# Reading an antibody interface with a RelE/ParE family toxin

The target is a RelE/ParE family toxin from a type II toxin-antitoxin system.

Target sequence: MYRVEVKPSVWKDLRRLPAGMVARIRRWIDSLASNPFPNQCVKLSNAERLWRIRVGDYRIVYEVDTAARLVIVYYVRHRREVYRGI

Starting antibody Fv: VH: QVQLQQSGPRLVRPSQTLSLTCAISGDSITHMWNLWSWIRQSPSRGLEWLGRTYMGSPEYNDYAVSVKSRITVNPDTSRNQFTLQLNSVTPEDTALYYCAREGLGSEDSPGTFHYWGQGTLVTVSS VL: QSALTQPASVSGSPGQSITISCTGTSSDFGSYGYLSWYQQHPDKAPKVLLYEVSKRPSGVSSRFSGSKSGNTASLTISGLQAEDQADYHCSSSTSFGKIVFGGGTKLTVL

Backbone model:
């Protein structure tokens, strides 16, 4: 099992989303503890440890440290905004 | 089941620091989807949200503008509790103080408090 | 500073329906309708009745319903009962992520 942590930005992002989307995104983030590499995940270019999951129009961006068995979720953004701050 | 148990002094003198503790059972203060708030109630202002703490990486706090310069909310993971400190109190800070849990879920939407402490009436007077 | 506006009091007879309003700015309500209603009996902590405008938590009677149109939300209590006599508060998560409450409404069952 991986330890899953979220950045404060994730909580701020989720407060600005529809409640149904929040529930879906939360379930995906919780599932990363047992499987940090689900079939839907995509590795981000030029980032050795950064991944994303697509949920509707939104993207969950997270880091996986397989040695430390740690997942850190960085943000949840609309697909048109996912490249800001990387 | 989640329970929030409050403790702290019920009488505080003007200019001192009001300090309250909220102990959590049936949940963990480190649960990433739960936020921990202080809310107070007075006859003149009704219910008033004071602030919250997030247990993220790093820890983050968010405070109401009206008290932002005087408030601190601190988690204590070793005791599974969180505290309120309100500095430089005046009689206007006399109120019934509650701690409460805010979450992100089907019955724990942003701005929704399903679990409340029992309340602590704090009087600020000479 | 934003505060939600509620009538100070409302009254009704058993079996009737009553509606309590809650009015704010668009900033007070945010973009996604994170508005809730609380019932508070004397000497008790508030208890959530509705969240996300109209959703009921488990154990809350279907006599409580909610709606929102523009910047006004409404709590409707149908089939009014004596135990409904209490204070009612609306609350919202603002567009800045802060929490605001209404001034409260005292409901008297005649």
């Amino acid at each position: 099992m991986y330890r899953v942590e979220v950045k404060p930005s994730v909580w701020k992002d989720l407060r600005r989303l529809p409640a149904g989307m929040v529930a879906r995104i939360r379930r995906w983030i919780d599932s990363l503890a047992s499987n940090p590499f689900p079939n839907q995940c995509v590795k981000l270019s030029n980032a050795e440890r950064l991944w994303r999951i697509r949920v509707g129009d939104y993207r969950i961006v997270y880091e996986v440290d397989t040695a430390a068995r740690l997942v850190i979720v960085y943000y949840v953004r609309h697909r048109r905004e996912v490249y800001r701050g990387i | 089941q989640v329970q929030l148990q409050q403790s702290g002094p019920r009488l505080v003198r003007p200019s001192q620091t009001l300090s309250l503790t909220c102990a959590i059972s049936g949940d963990s203060i480190t649960h990433m989807w739960n936020l921990w708030s202080w809310i107070r109630q007075s006859p003149s202002r009704g219910l008033e949200w004071l602030g919250r703490t997030y247990m993220g990486s790093p820890e983050y706090n968010d405070y109401a503008v009206s008290v932002k310069s005087r408030i601190t909310v601190n988690p204590d993971t070793s005791r599974n509790q969180f505290t309120l400190q309100l500095n430089s109190v005046t009689p206007e800070d006399t109120a019934l103080y509650y701690c409460a849990r805010e979450g992100l879920g089907s019955e724990d939407s942003p701005g929704t408090f399903h679990y409340w402490g029992q309340g602590t009436l704090v009087t600020v007077s000479s | 500073q934003s505060a939600l506006t509620q009538p100070a009091s409302v009254s009704g007879s058993p079996g009737q329906s009553i509606t309590i309003s809650c009015t704010g700015t668009s900033s007070d309500f945010g973009s996604y309708g994170y508005l809730s209603w609380y019932q508070q009996h004397p000497d008790k902590a508030p208890k959530v009745l509705l969240y996300e405008v109209s959703k009921r938590p488990s154990g809350v009677s279907s006599r409580f319903s909610g709606s929102k149109s523009g910047n006004t939300a409404s709590l409707t209590i149908s089939g009014l009962q004596a135990e409904d006599q209490a204070d009612y508060h609306c609350s919202s998560s603002t567009s800045f992520g802060k929490i605001v409450f209404g001034g409260g409404t005292k409901l008297t069952v005649l």

The site spans a strand from Arg3 to Val6, helical residues including Trp11, Leu14, Arg15, Arg26 and Asp30, and a loop at Leu17 and Pro18.

HC and LC mark the binder's heavy and light chains; unprefixed residues belong to the target. Numbering is sequential along each chain. All structures and binding effects here are a model's predictions, presumably reasonable but not measured. Each variant is built on, and compared with, the baseline, the best design so far.

## HC p.Gly56Ser and HC p.Leu104Phe

HC Gly56 grazes Val6, while HC Leu104 rests against Trp11 and Leu14. How does predicted binding shift, if at all, with serine and phenylalanine in their places?

Result: It hardly shifts, so the starting design remains the baseline. HC Phe104 additionally reaches Val22 and HC Ser56 makes no lasting contact, changes that apparently amount to little.

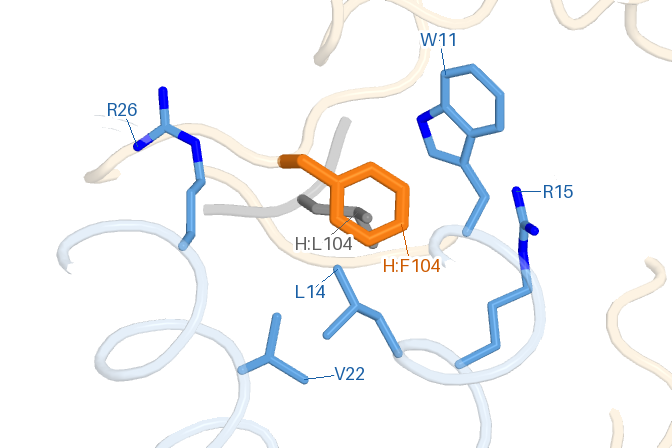
HC p.Leu104Phe near Trp11, Leu14 and Val22, with the old side chain gray, the new one orange and target residues blue. In every panel, a dashed line is a polar contact in that particular model; the text follows the consensus of the predictions, so the two can differ.

## LC p.Tyr32Trp and LC p.Tyr34Trp

These tyrosines hydrogen-bond to the backbone of Arg16, Leu17 and Ala19. Do two tryptophans favour predicted binding or disfavour it?

Result: Neither, it seems, and the baseline stays. LC Trp32 keeps the packing but loses the bond, while LC Trp34 bonds to the Arg15 backbone instead and reaches Val22. Extra surface may offset lost bonds.

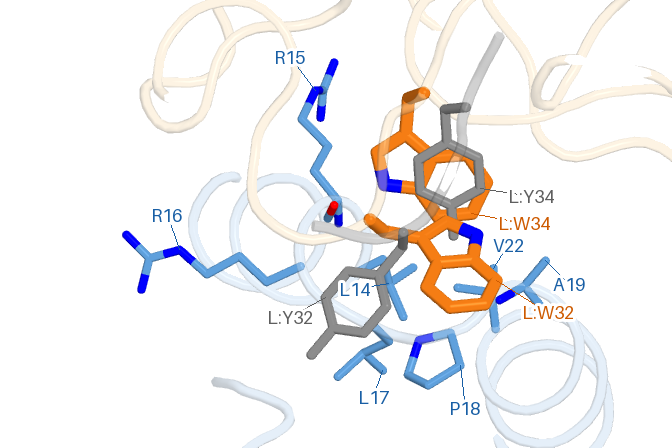
LC p.Tyr32Trp and LC p.Tyr34Trp around Arg15, Arg16, Pro18 and Ala19.

## HC p.Leu35Tyr and HC p.Tyr60Asp

HC Leu35 touches Trp11; HC Tyr60 lies against Pro8 and hydrogen-bonds to Lys12. Is the variant with tyrosine and aspartate predicted to bind worse?

Result: Yes, far worse. No reliable pose emerges, so contacts cannot explain the loss. Crowding at Trp11 and lost aromatic packing are both possible.

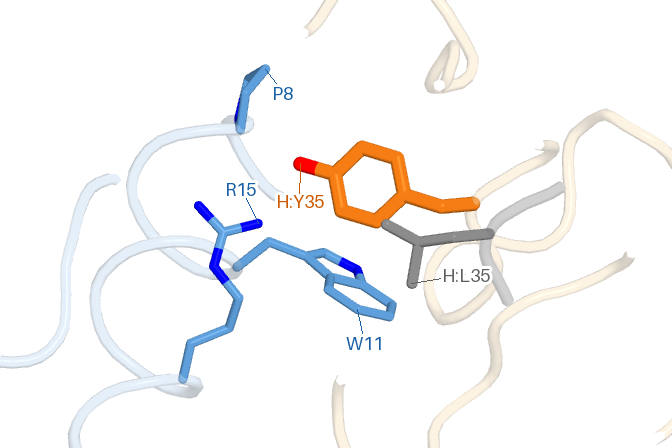
HC p.Leu35Tyr with Pro8, Trp11 and Arg15.

## HC p.Met32Tyr and HC p.Pro110Gln

HC Met32 nestles against Val4, Val6 and Ile29, and HC Pro110 against Arg15. With tyrosine and glutamine, is the binder expected to become less sticky?

Result: No, stickier, and both substitutions enter the baseline. HC Tyr32 keeps both valine contacts, hydrogen-bonds to Asp30 and makes a backbone hydrogen bond with Trp11. HC Gln110 still touches Arg15. A ring with a polar tip plausibly suits a greasy patch bordered by an acid, though either substitution may contribute.

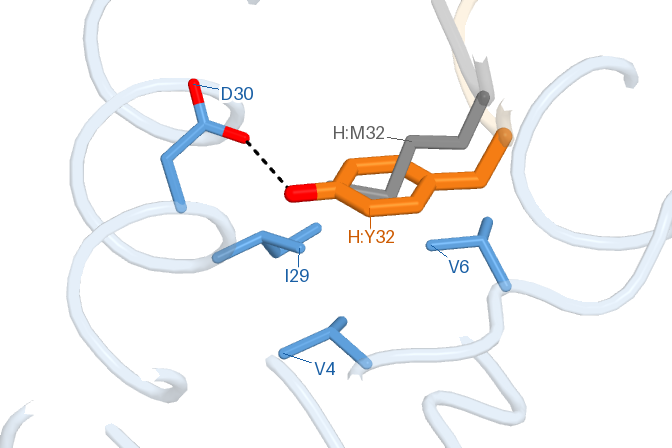
HC p.Met32Tyr with Val4, Val6, Ile29 and Asp30.

## HC p.Gly56Lys and HC p.Leu104Trp

In this baseline, HC Gly56 has no stable contact and HC Leu104 only brushes Arg26. Which way, if any, do lysine and tryptophan move computed binding?

Result: Upward, and both are carried forward. HC Lys56 forms a salt bridge with Glu5, despite nearby Arg3. HC Trp104 covers Trp11, Leu14, Val22 and Arg26, with a backbone hydrogen bond to the last. Charge pairing and broader burial could both help.

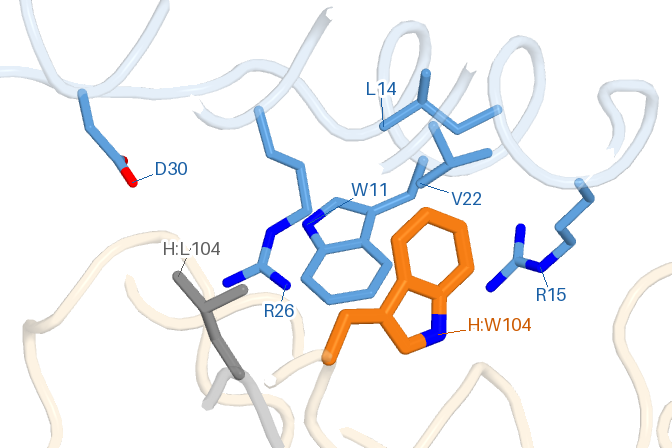
HC p.Leu104Trp with Trp11, Leu14, Val22 and Arg26.

## HC p.Tyr32Met and HC p.Gln110Pro

HC Tyr32 lies along Val4 to Val6 and bonds to Asp30; HC Gln110 touches Arg15. Does restoring methionine and proline favour or disfavour modelled binding?

Result: It disfavours it. HC Met32 regains Ile29 but lacks the Asp30 hydrogen bond, and HC Pro110 scarcely reaches Arg15. Either loss could matter.

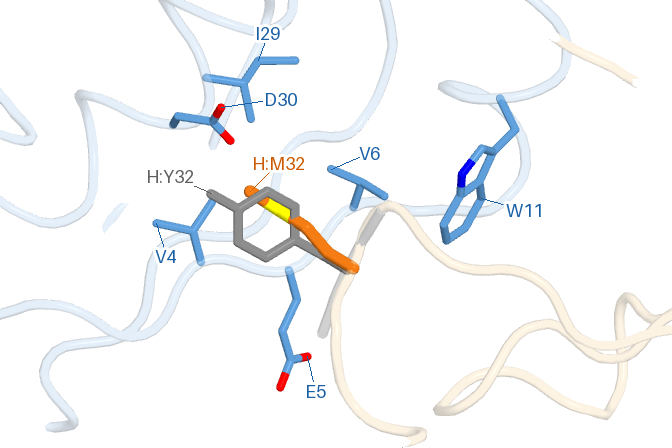
HC p.Tyr32Met with Val4, Val6, Trp11 and Asp30.

## HC p.Tyr54Val and HC p.Trp104Gly

HC Tyr54 contacts Pro8 and Trp11 and hydrogen-bonds to Arg15, while HC Trp104 spans the patch around Leu14 and Val22. Is predicted binding worse with valine and glycine?

Result: Yes, it is worse. HC Val54 retains only Trp11, and HC Gly104 only the backbone bond to Arg26. Removing two rings probably leaves hydrophobic surface uncovered.

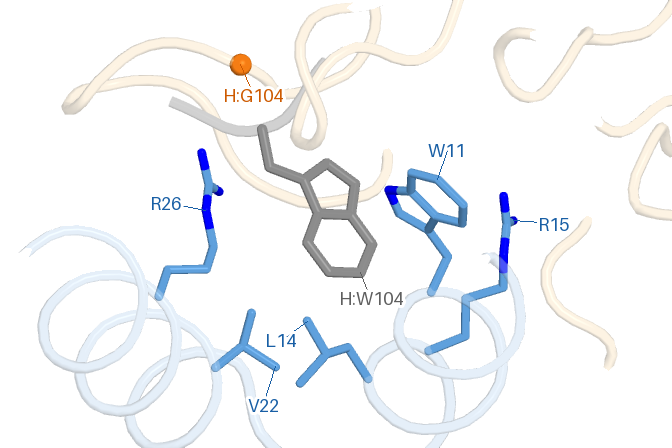
HC p.Trp104Gly with Trp11, Leu14, Val22 and Arg26.

## HC p.Tyr32Met and HC p.Glu107Ser

HC Tyr32 links the strand with Asp30, whereas HC Glu107 has no persistent partner. Do methionine and serine make the modelled binder less sticky?

Result: Yes, less sticky. HC Met32 touches Asp30 without hydrogen-bonding to it. Since HC Ser107 also stays out of contact, the lost tyrosine is the likelier cause, although a charge effect remains possible.

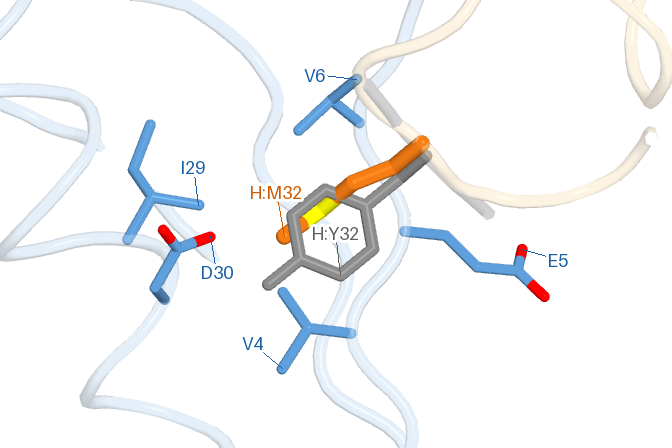
HC p.Tyr32Met with Val4, Val6, Ile29 and Asp30.

## HC p.Tyr32Met and HC p.Trp104Phe

HC Tyr32 bonds to Asp30, and HC Trp104 stretches from Trp11 to Arg26. How does expected binding shift with methionine and phenylalanine?

Result: It shifts downward. HC Met32 again lacks the Asp30 bond. HC Phe104 reaches Arg15 but no longer leans on Arg26, keeping only the backbone bond there. A new salt bridge from HC Asp62 to Arg15 apparently cannot compensate.

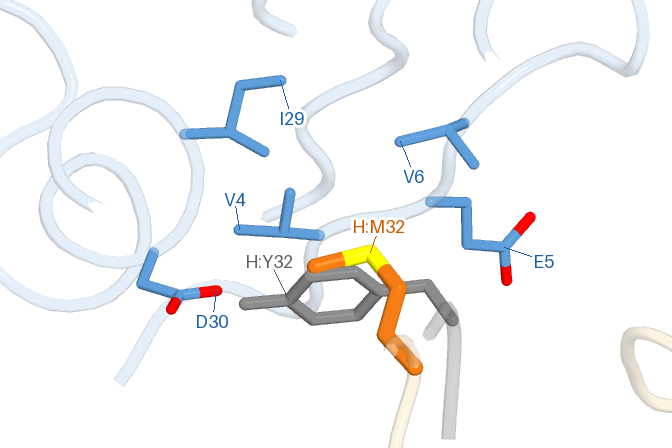
HC p.Tyr32Met with Val4, Glu5, Val6 and Asp30.

## HC p.Trp33Asp and LC p.Tyr32Asn

HC Trp33 sits among Val6, Trp11, Leu14, Arg26 and Ile29 and hydrogen-bonds to Asp30. LC Tyr32 covers Arg16 to Pro18. Do aspartate and asparagine favour predicted binding or disfavour it?

Result: They strongly disfavour it. The pose is too uncertain to interpret, but a small acid would plausibly fit poorly in a hydrophobic pocket beside Asp30.

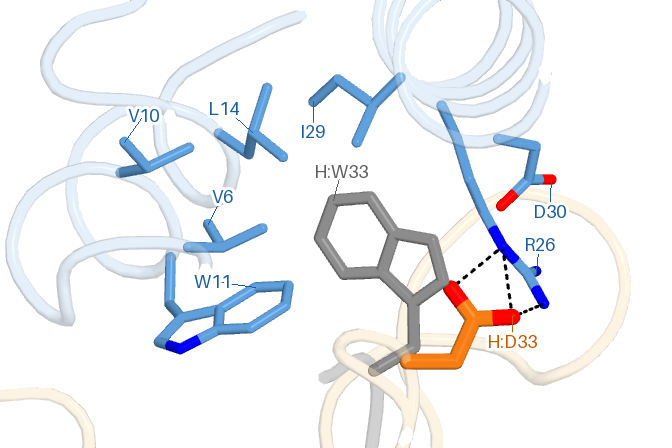
HC p.Trp33Asp with Trp11, Leu14, Ile29 and Asp30.

## HC p.Tyr54Lys and LC p.Tyr32Asn

HC Tyr54 hydrogen-bonds to Arg15, and LC Tyr32 to the Arg16 backbone. Is the variant with lysine and asparagine computed to bind worse?

Result: Yes, much worse. HC Lys54 puts positive charge beside Arg15. LC Asn32 finds backbone bonds to Arg15 and Ala19 but gives up the loop packing, and HC Lys56 loses its Glu5 salt bridge. Repulsion and lost contacts probably combine.

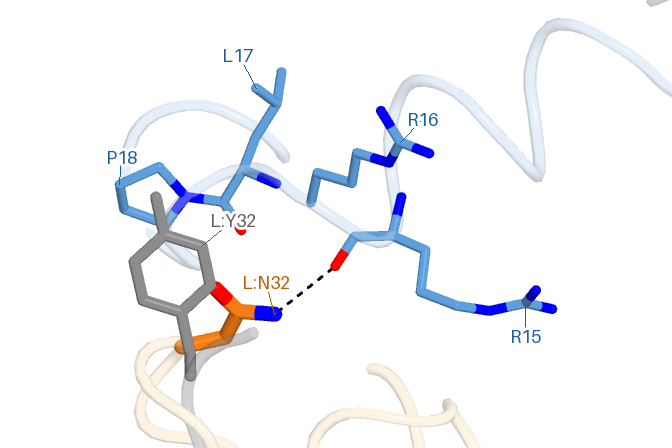
LC p.Tyr32Asn with Arg15, Arg16, Leu17 and Pro18.

## HC p.Tyr32Ile and HC p.Trp104Gln

HC Tyr32 engages the strand and Asp30; HC Trp104 covers Trp11, Leu14, Val22 and Arg26. Does predicted stickiness fall with isoleucine and glutamine?

Result: Yes, it falls. HC Ile32 holds only the two valines and HC Gln104 only Arg26, suggesting that neither matches the reach of the ring it replaces.

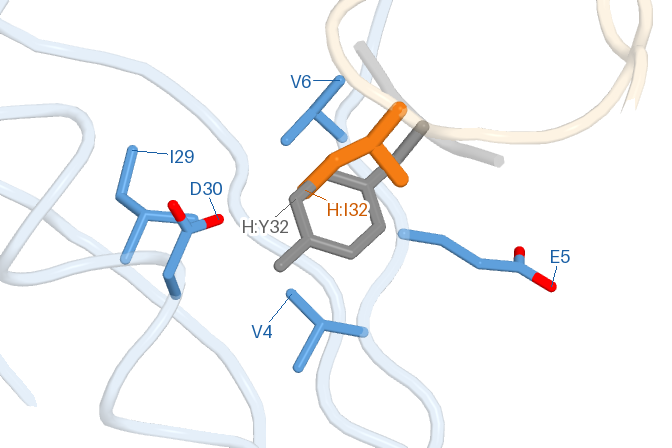
HC p.Tyr32Ile with Val4, Val6 and Asp30.

## HC p.Trp33Phe and HC p.Trp104Tyr

Both tryptophans touch Trp11, Leu14 and Arg26, and HC Trp33 also bonds to Asp30. How does modelled binding shift, if at all, with phenylalanine and tyrosine?

Result: Sharply downward. Neither ring reaches Leu14. HC Phe33 also loses Val6 and the Asp30 bond, and HC Tyr104 loses Val22. Aromatic character alone seems insufficient; the indole's size and hydrogen-bond donor probably matter.

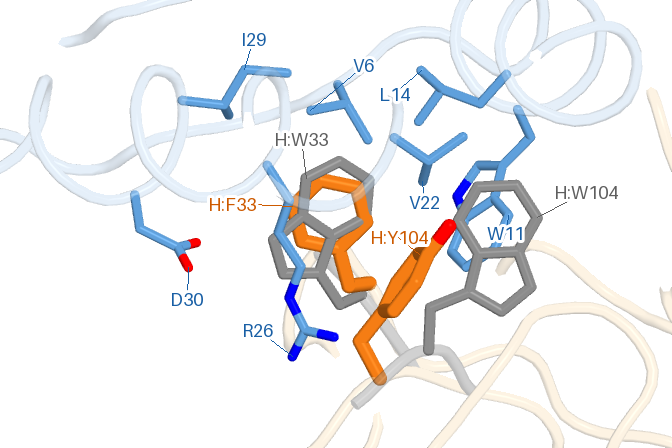
HC p.Trp33Phe and HC p.Trp104Tyr with Trp11, Leu14, Arg26 and Asp30.

## HC p.Tyr32Ile and HC p.Trp33Arg

HC Tyr32 and HC Trp33 both touch Val6 and hydrogen-bond to Asp30. Are isoleucine and arginine expected to favour binding or disfavour it?

Result: They disfavour it heavily, and the binder adopts another pose. HC Arg33 pairs with Glu63 and Asp65, close to the like-charged Arg49, while HC Ile32 meets Tyr74. The aromatic pair may anchor the original arrangement.

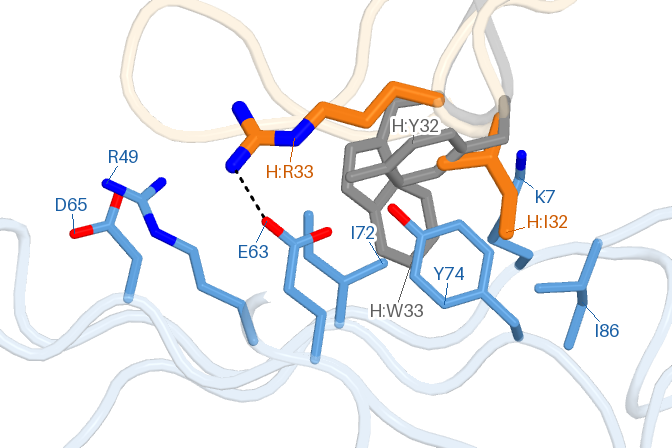
HC p.Trp33Arg and HC p.Tyr32Ile with Arg49, Glu63, Asp65 and Tyr74, the old binder overlaid on the new pose.

## HC p.Tyr32Phe and HC p.Gln110Gly

HC Tyr32 bonds to Asp30, and HC Gln110 rests on Arg15. Is predicted binding worse with phenylalanine and glycine?

Result: Yes, far worse. Lacking the hydroxyl, HC Phe32 leaves Asp30, Val4 and Glu5 and sits against Val6 and Trp11. HC Gly110 has no lasting contact and may loosen its loop. The two effects cannot be separated here.

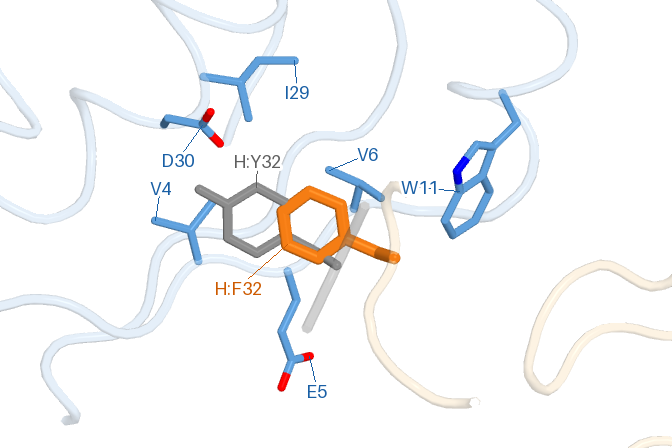
HC p.Tyr32Phe with Val4, Val6, Trp11 and Asp30.

## HC p.Asn34Tyr and LC p.Ser93Asp

HC Asn34 skims Trp11, and LC Ser93 has no regular partner. With tyrosine and aspartate, is the binder predicted to become less sticky?

Result: No, stickier, and both substitutions join the baseline. LC Asp93 forms a salt bridge with Arg15, which loses its hydrogen bond to HC Tyr54. HC Tyr34 still only skims Trp11, so the charge pair is the likelier explanation, though it is not tested alone.

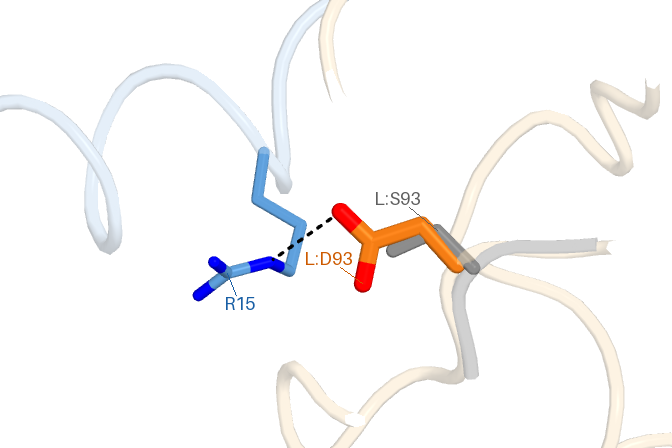
LC p.Ser93Asp with Arg15.

## HC p.Gln110Gly and LC p.Asp93Glu

HC Gln110 now touches Trp11 and Arg15 and bonds to the Trp11 backbone, while LC Asp93 pairs with Arg15. How does computed binding shift with glycine and glutamate?

Result: It shifts downward, so the baseline stands. LC Glu93 preserves the salt bridge, but HC Gly110 falls out of contact, which points tentatively to the missing glutamine.

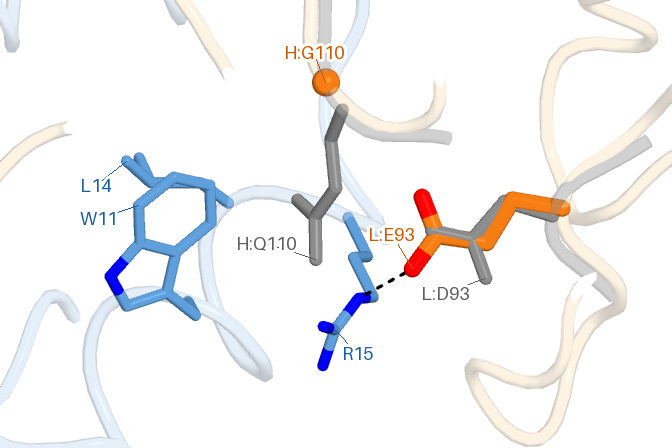
LC p.Asp93Glu and HC p.Gln110Gly with Trp11, Leu14 and Arg15.

## The resulting design and what the target wants

The best design overall carries HC p.Met32Tyr, HC p.Asn34Tyr, HC p.Gly56Lys, HC p.Leu104Trp, HC p.Pro110Gln and LC p.Ser93Asp. It is predicted to bind far better than the start, with a confidently modelled interface.

Final sequence: VH: QVQLQQSGPRLVRPSQTLSLTCAISGDSITHYWYLWSWIRQSPSRGLEWLGRTYMKSPEYNDYAVSVKSRITVNPDTSRNQFTLQLNSVTPEDTALYYCAREGWGSEDSQGTFHYWGQGTLVTVSS VL: QSALTQPASVSGSPGQSITISCTGTSSDFGSYGYLSWYQQHPDKAPKVLLYEVSKRPSGVSSRFSGSKSGNTASLTISGLQAEDQADYHCSSDTSFGKIVFGGGTKLTVL

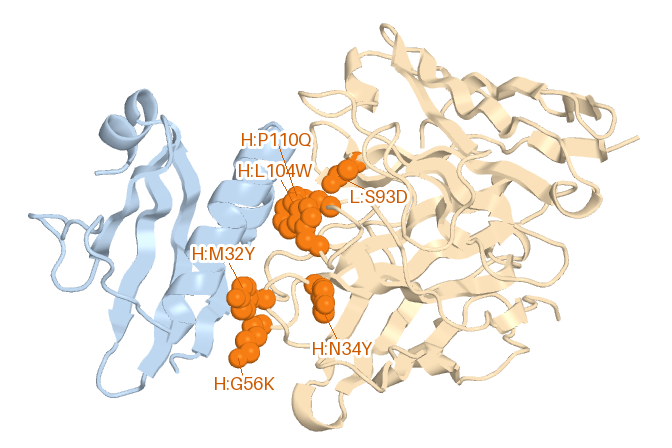
The whole final complex, with the target pale blue, the binder pale orange and side chains that differ from the start as orange spheres.

Because substitutions come in pairs, individual roles are inferred. The predictions favour a core of large aromatics: HC Trp33 and HC Trp104 over Trp11, Leu14 and Arg26, and HC Tyr32 along the strand, with both HC Tyr32 and HC Trp33 donating hydrogen bonds to Asp30.

Around that core, they favour complementary charges, HC Lys56 for Glu5 and LC Asp93 for Arg15, along with HC Gln110 beside Trp11 and Arg15. They also favour retaining HC Leu35, HC Tyr54 and HC Tyr60 around Pro8 and Trp11, and aromatics at LC positions 32 and 34 by the target's loop.

They disfavour shrinking or charging the core rings, removing the donors to Asp30, placing glycine at HC position 110, and adding positive charge beside Arg15.